# A minibinder on the nucleotide exchange domain of EF1B

The binder covers a patch of short strand segments and two loops on its target, the guanine nucleotide exchange domain of a translation elongation factor EF1B beta/delta protein. One loop is rich in acidic residues, and the other carries a phenylalanine. The binder is a helical miniprotein of 89 residues.

Target sequence: MICVGHVVVKYKVTLDQPEDGSPDYEGIASVISDFEEVQEVEVKPLAFGMMYIEVQAVLGEGEGIVDGFEDKVKQVDDLVGQIEALEMGRL

Starting binder sequence: SRRRLRRLIRRNLSDEEMRYLRDVFEDLMRRLGIEHLLDSFMRNMSEQGLILFVRYLRRMADSGERPIKDRERFDRVLRKLERIVRELN

Computed backbone of the complex, before any changes:
């Protein structure tokens, strides 16, 4: 199946630090990886013992599709702080 | 514990040094693109988080890669932080 009219976006998903312990990076990444739009997920080091989740997704170009996906990712966990597009490419 | 960590920091750093340290945190987090995490990191800082931060500061100081604002104050604060890290054992 050829994806025409789609973009590939690479996201940086950062997590706030909880009062105790550390975020469940792998658990949150696993939930994100199950989304239909998501091709790859990787937990990567950030700084000072913090990690971030890199998400590669294929999204349609329709109105509200990108915002809707980003909202879905933000809702995976209360600790999700920011989702930032690092790279975009047209298919 | 975080309570013990806060007591050690307050015992070893003046109010002025604490303000300087927060400025250093903010600058580094901005450079890494994560300044939005500053408040939660500072509020919820663990002993391990401080240890890794201090290691980062030492590498930065030893590298000379980036000019350090007020090098004498930076070195003084860094040495105090390294002492705190040793006491956490």
């Amino acid at each position: 199946m050829i994806c025409v009219g789609h973009v590939v976006v690479k996201y940086k998903v950062t997590l706030d630090q909880p009062e105790d312990g550390s975020p469940d990076y792998e658990g949150i990444a696993s939930v994100i990886s199950d989304f239909e739009e998501v091709q790859e997920v990787e937990v990567k080091p950030l700084a000072f013992g913090m990690m971030y989740i890199e998400v590669q997704a294929v999204l349609g170009e329709g109105e509200g599709i990108v915002d809707g996906f980003e909202d879905k990712v933000k809702q995976v966990d209360d600790l999700v702080g920011q989702i930032e597009a690092l790279e975009m490419g047209r298919l | 514990s975080r309570r013990r960590l806060r007591r050690l920091i307050r015992r070893n750093l003046s109010d002025e040094e604490m303000r300087y340290l927060r400025d250093v945190f903010e600058d580094l987090m901005r450079r890494l693109g994560i300044e939005h995490l500053l408040d939660s990191f500072m509020r919820n800082m663990s002993e391990q988080g401080l240890i890794l931060f201090v290691r980062y500061l030492r590498r930065m100081a030893d590298s000379g890669e980036r000019p350090i604002k007020d090098r004498e104050r930076f070195d003084r604060v860094l040495r105090k932080l390294e002492r705190i890290v040793r006491e956490l054992n």

At the start, binder residues M29, L32, F41, L52, F53 and Y56 gather around target F48, while binder I34 rests against target L46. Along helix 3 and the following loop, binder H36, L37, S40 and N44 meet the target stretch from T14 to E19. Binder R2 also reaches target E19.

Every structure and every effect on binding described here comes from computation, not from experiment. Each variant makes one replacement in the best design so far and is compared with that design.

## Around target F48

Is the L52->G variant worth pursuing for binding? Yes, it is predicted to bind better. L52, on binder helix 4, lies against target F48, whereas glycine hardly reaches the ring. Less contact does not itself explain a gain, though removing the leucine may let F48 settle more comfortably among its other neighbors. G52 is carried forward.

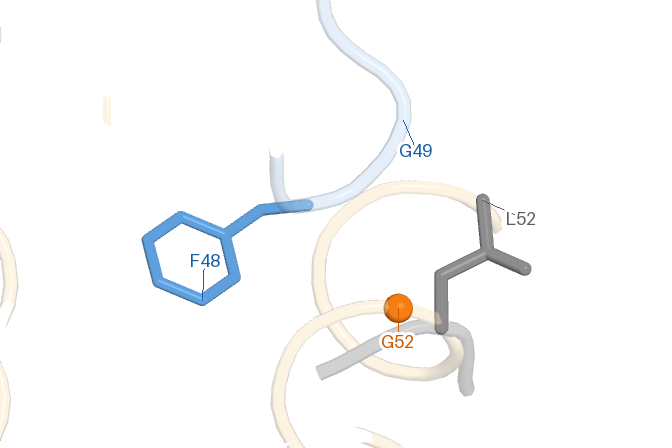
Close-up of L52->G with target F48 and G49, showing the old side chain in gray, the new residue in orange and the target's residues in blue. Each close-up shows one of several predicted models, with close polar atoms joined by dashes; the discussion ignores those that don't recur across predictions.

Where does F41->V stand relative to the best design so far? Behind it in predicted binding. F41, on binder helix 3, touches target F48 and M50. The valine variant cannot be placed reliably on the target, so its contacts are unknown. A short, branched side chain probably cannot span these hydrophobic residues as the ring does, and F41 stays.

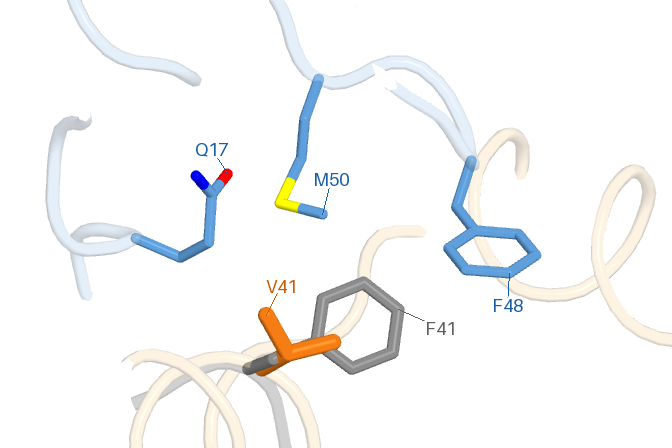
Close-up of F41->V with target Q17, F48 and M50.

## Helix 3 and its neighboring helices

What does S40->H do to binding? It greatly impairs predicted binding. In the best design so far, S40 on binder helix 3 sits against target D16 and hydrogen bonds to it and to the backbone of target Q17. No dependable arrangement emerges for the histidine variant. The ring may be too bulky for a place where a small hydroxyl fits, and serine is kept.

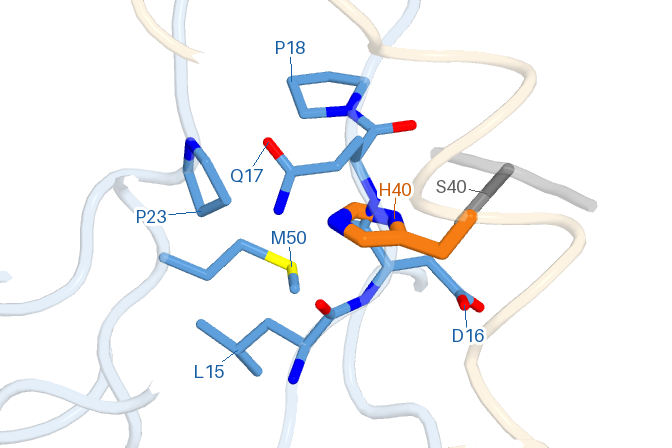
Close-up of S40->H, laid onto the earlier design's pose, with target residues including D16, Q17 and P18.

Is binding increased, decreased or unchanged by S40->K? Decreased, and by a large margin in the prediction. Lysine might look like a natural partner for acidic target D16, but the computed complex is too uncertain to show any such pairing. Its amine sits at the end of a long chain and probably cannot reproduce serine's close hydrogen bonds to target D16 and Q17. S40 remains.

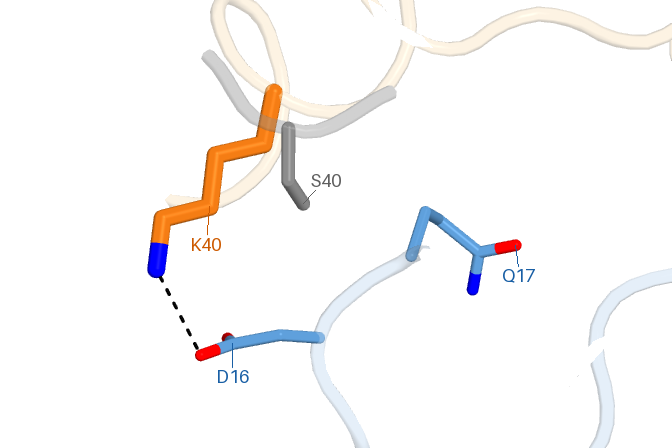
Close-up of S40->K with target D16 and Q17.

How does G49->E rate as a change to the binder? Harmful to predicted binding, most likely. Binder G49, on helix 4, only grazes target F48, and the glutamate variant has no trustworthy placement. Glutamate adds length and a negative charge, either of which could be awkward beside a hydrophobic patch on an acidic target. The replacement is dropped.

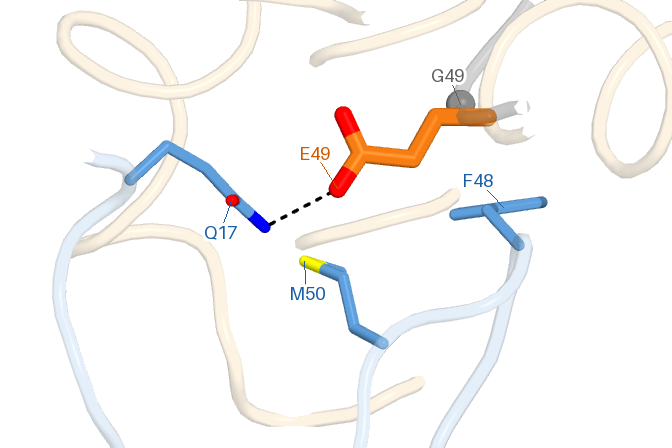
Close-up of binder G49->E with target Q17, F48 and M50.

Is L32->V worth pursuing? No, it is expected to bind worse. L32, on binder helix 2, forms part of the hydrophobic wall around target F48. How the valine variant sits is unresolved, but valine is shorter and less favorable in a helix, so it may cover the ring less well. Leucine stays.

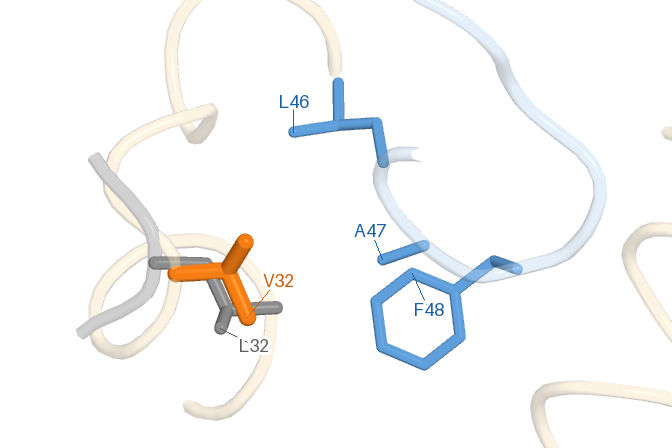
Close-up of L32->V with target L46, A47 and F48.

Where does L32->K stand against the best design so far? Behind it in modelled binding. Leucine's contact with target F48 again gives way to an uncertain complex. Lysine has the reach that valine lacks, but brings a charge to a nonpolar site. Together, the two variants suggest that binder position 32 needs both reach and hydrophobicity, and L32 is retained.

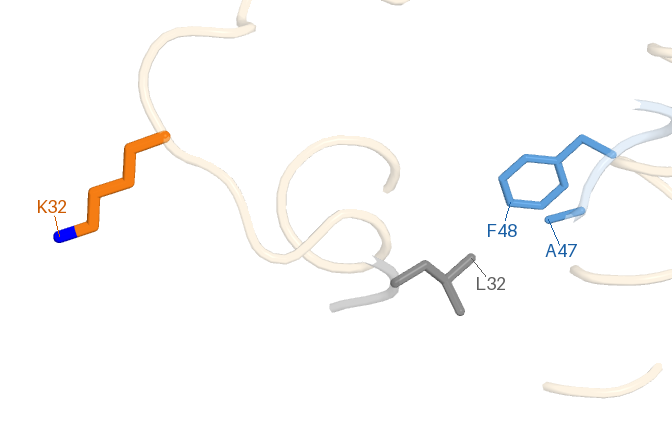
Close-up of L32->K, laid onto the earlier design's pose, with target A47 and F48.

What does S40->Q do to binding? It severely impairs computed binding. Glutamine is neutral and can form hydrogen bonds, yet no reliable structure shows it taking over serine's bonds to target D16 and Q17. Histidine, lysine and glutamine differ in chemistry but are all much larger than serine, which points to size as the shared problem. The binder keeps S40.

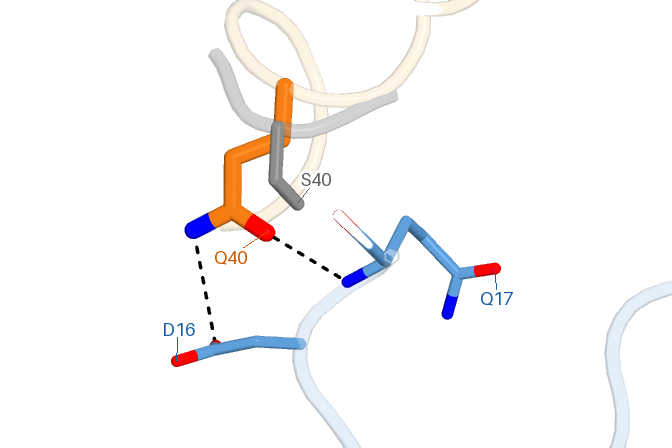
Close-up of S40->Q with target D16 and Q17.

Does H36->Q increase binding, decrease it or leave it unchanged? It sharply decreases predicted binding. H36, on binder helix 3, hydrogen bonds to target strand residues T14 and Q82 and leans against Q82. The glutamine variant's contacts cannot be established. A flexible amide is plausibly a poor substitute for a rigid ring that offers both a flat surface and fixed bonding directions, and H36 stays.

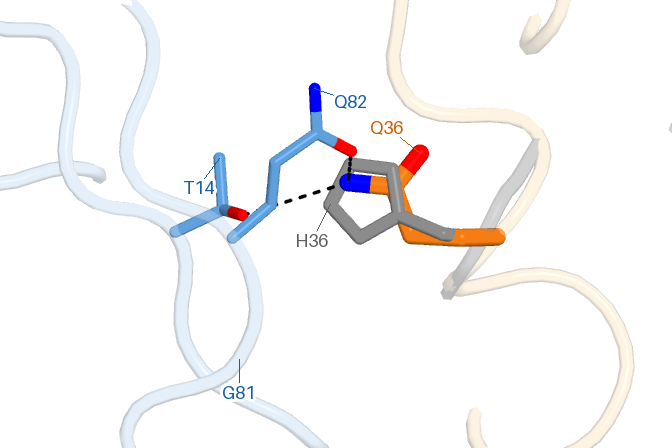
Close-up of H36->Q with target T14, G81 and Q82.

## Helices 2 and 4

How does G49->N rate as a change to the binder? Beneficial, most likely, with a large predicted gain. Where glycine on helix 4 only brushes target F48, asparagine hydrogen bonds to the F48 backbone and to target Q17, linking the two target loops. A compact, neutral amide can both donate and accept hydrogen bonds, which may be why it suits a site where the longer, charged glutamate does not. N49 is carried forward.

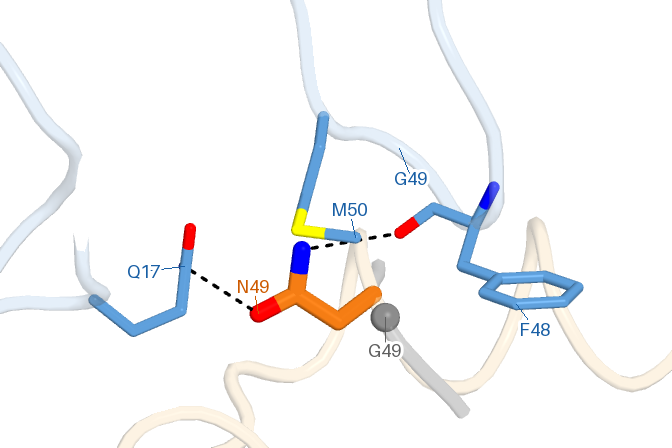
Close-up of binder G49->N with target Q17, F48, G49 and M50.

Is the F25->M variant worth pursuing? Yes, it is modelled to bind better. Neither residue at this position on binder helix 2 makes a lasting contact with the target, so the contacts do not explain the gain. Flexible methionine may ease the packing among the binder's own helices. M25 joins the best design so far.

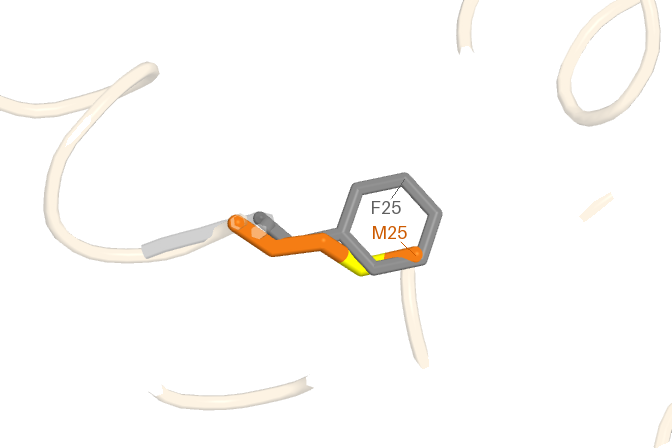
Close-up of F25->M, with no target residue near enough to be drawn.

Where does E26->R stand relative to the best design so far? About level with it in predicted binding. Trading a negative charge for a positive one might seem useful against an acidic target, but neither side chain engages the target consistently from this spot on binder helix 2. The charge is probably too remote to matter, and E26 is kept.

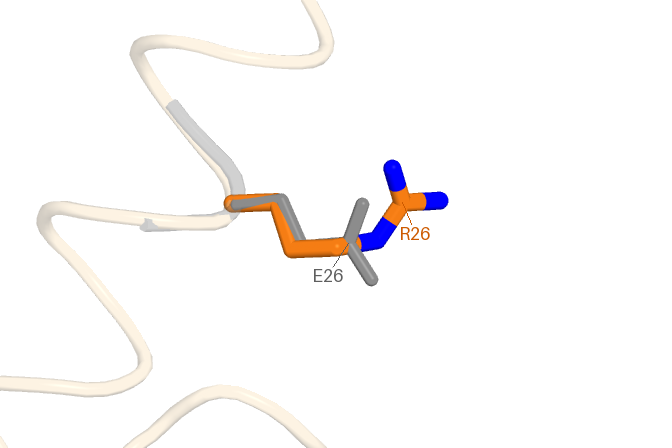
Close-up of E26->R, with no target residue near enough to be drawn.

What does F53->M do to binding? It enhances predicted binding. F53, on binder helix 4, presses against target F48, while methionine makes only glancing contact. Elsewhere, binder M25 now meets F48, and binder N49 loses its hydrogen bond to target Q17. Removing the rigid ring may allow a better overall fit around F48 that outweighs the lost bond. M53 is carried forward.

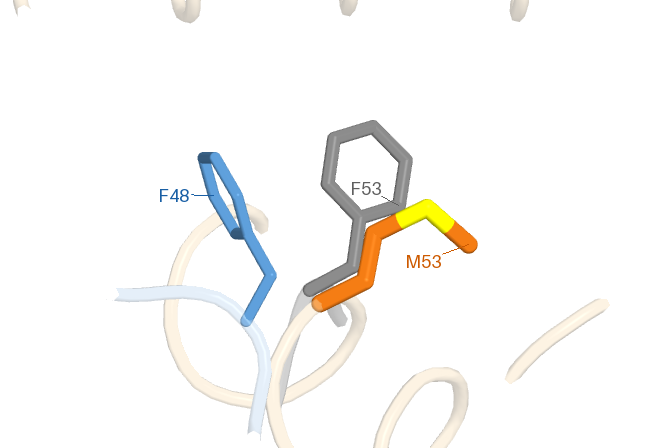
Close-up of F53->M with target F48.

## Helix 1 and the target's acidic loop

Is binding increased, decreased or unchanged by R2->I? Essentially unchanged in the prediction. R2, on binder helix 1, hydrogen bonds to the backbone of target P18, E19 and G21, whereas isoleucine merely skims target E19 and D20. Those bonds may be worth little because water competes for them at the edge of the interface. R2 stays.

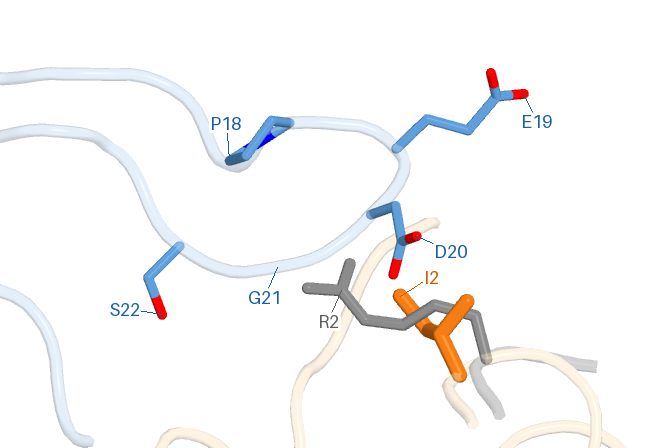
Close-up of R2->I with the target loop from P18 to S22.

How does R2->H rate? Neutral for predicted binding, most likely. Histidine keeps the bonds to the backbone of target E19 and G21, loses the one to P18, and lies along E19, D20 and G21. Binder N49 also regains its bond to target Q17. Since arginine, isoleucine and histidine fare alike with different contacts, position 2 appears tolerant. The replacement is not adopted.

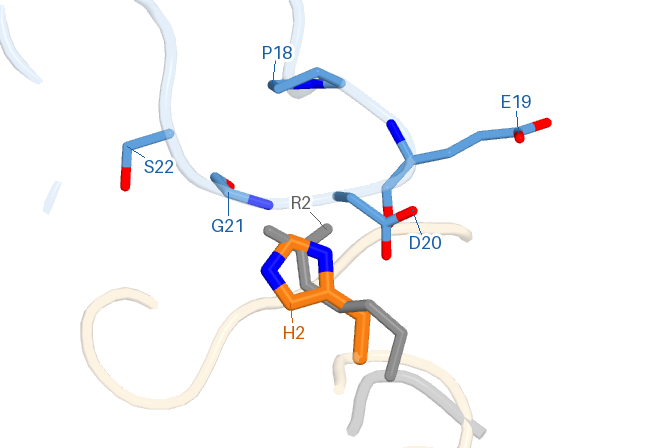
Close-up of R2->H with the target loop from P18 to S22.

## Helix 3 and the following loop

Is L37->P worth pursuing? No, it is predicted to bind far worse. L37, on binder helix 3, touches target T14, D16 and M50, and proline retains only M50. Binder H36 also loses its hydrogen bond and packing with target T14, although binder I34 gains contact with target F48. Proline has little reach and lacks the backbone NH that a helix uses, so it probably both removes surface and disturbs its neighbors. L37 remains.

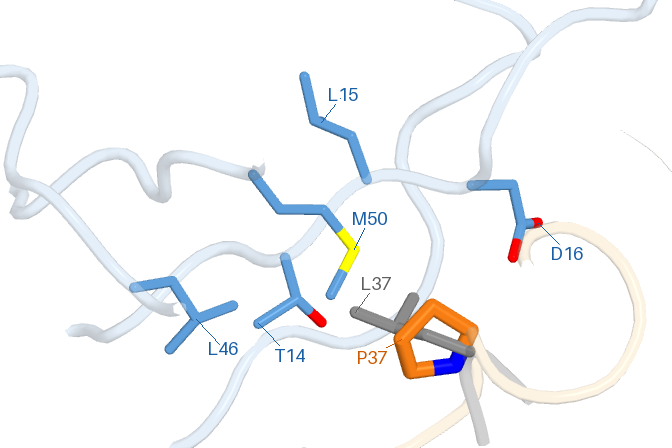
Close-up of L37->P with target T14, L15, D16, L46 and M50.

Where does N44->I stand against the best design so far? Far behind it in computed binding. N44, in a binder loop, hydrogen bonds to the backbone of target Q17 and nestles against Q17, P18 and E19. Isoleucine still touches Q17 and E19 but loses the bond and the P18 contact. Binder S40 no longer rests against Q17, and binder R2 loses its bond to the P18 backbone while gaining contact with target D20. The amide seems to hold this target loop in register, and N44 is kept.

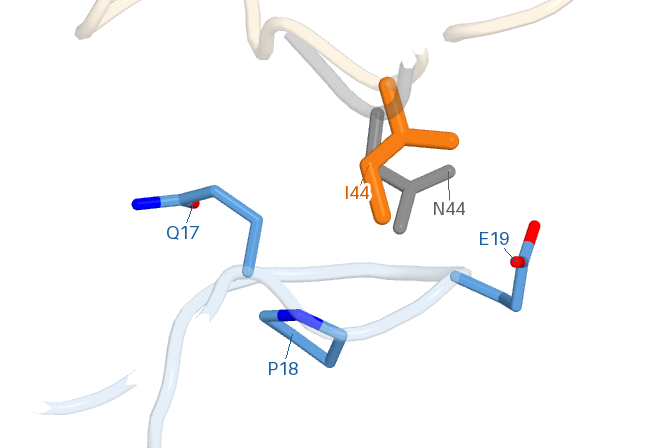
Close-up of N44->I with target Q17, P18 and E19.

## The binder's N terminus and helix 4

What does S1->R do to binding? It leaves predicted binding about the same. Neither serine nor arginine at the binder's first position holds a contact with the target. The acidic loop is nearby, but a mobile chain end may be unable to sustain a salt bridge. S1 stays.

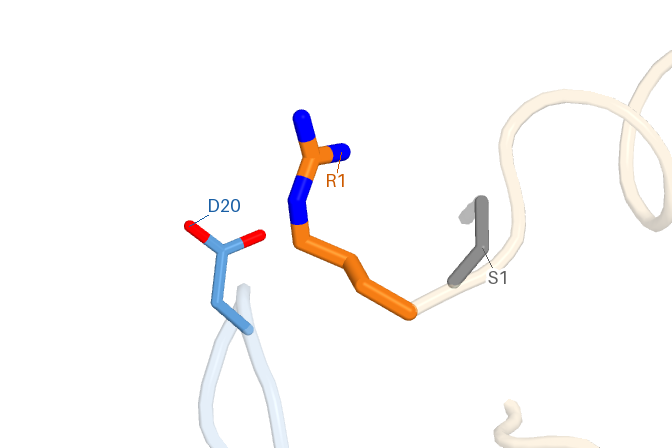
Close-up of S1->R with target D20.

Does Y56->F increase binding, decrease it or leave it unchanged? Modelled binding is roughly unchanged. Tyrosine and phenylalanine on binder helix 4 both sit against target F48. They differ only by a hydroxyl, which suggests that the ring supplies the contact and the hydroxyl adds little. Y56 is retained.

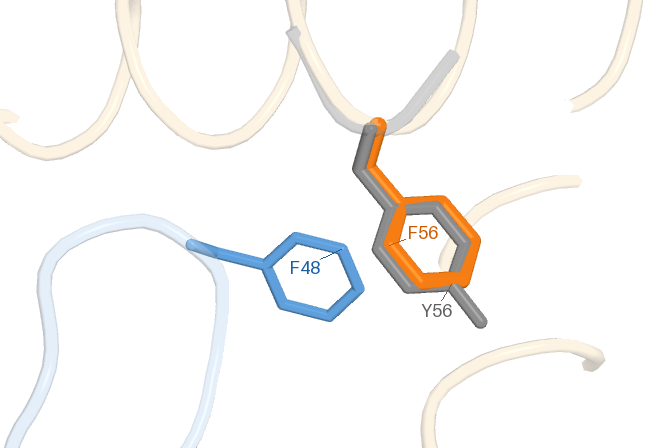
Close-up of Y56->F with target F48.

## The interface as a whole

The best design overall combines L52->G, G49->N, F25->M and F53->M, and is predicted to bind far better than the starting design.

Final binder sequence: SRRRLRRLIRRNLSDEEMRYLRDVMEDLMRRLGIEHLLDSFMRNMSEQNLIGMVRYLRRMADSGERPIKDRERFDRVLRKLERIVRELN

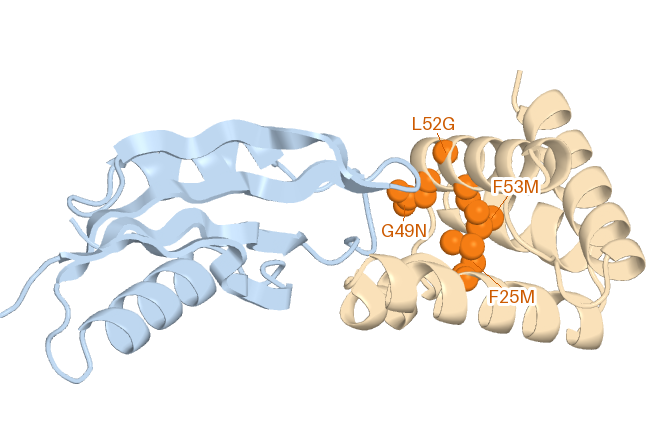
The whole final complex, with the target in pale blue, the binder in pale orange and the side chains that differ from the start as orange spheres.

The predictions favor a hydrophobic pocket for target F48, lined by binder M25, L28, M29, L32, F41 and Y56, with I34 nearby on target L46. Leucine is preferred over valine or lysine at binder position 32, and phenylalanine over valine at 41, while either tyrosine or phenylalanine serves at 56. Positions 28, 29 and 34 make contact but are untested. More bulk is not always favored, since glycine at 52 and methionine at 25 and 53 each improve on a larger or stiffer residue.

Beside the pocket, the predictions favor closely fitted polar side chains on the binder: histidine at 36 for target T14 and Q82, serine at 40 for target D16 and Q17, and asparagines at 44 and 49 for the backbones of target Q17 and F48, respectively. Leucine at 37 connects the polar and hydrophobic regions by touching target T14, D16 and M50.

The changes to avoid, as predicted, are large side chains at binder position 40, glutamine at 36, proline at 37, isoleucine at 44 and glutamate at 49. Position 2 tolerates varied chemistry, and adding positive charge at 1 or 26 brings no computed gain. Acidic as this target is, the predictions favor a well-fitted pocket and well-placed neutral hydrogen-bonding groups over added positive charge.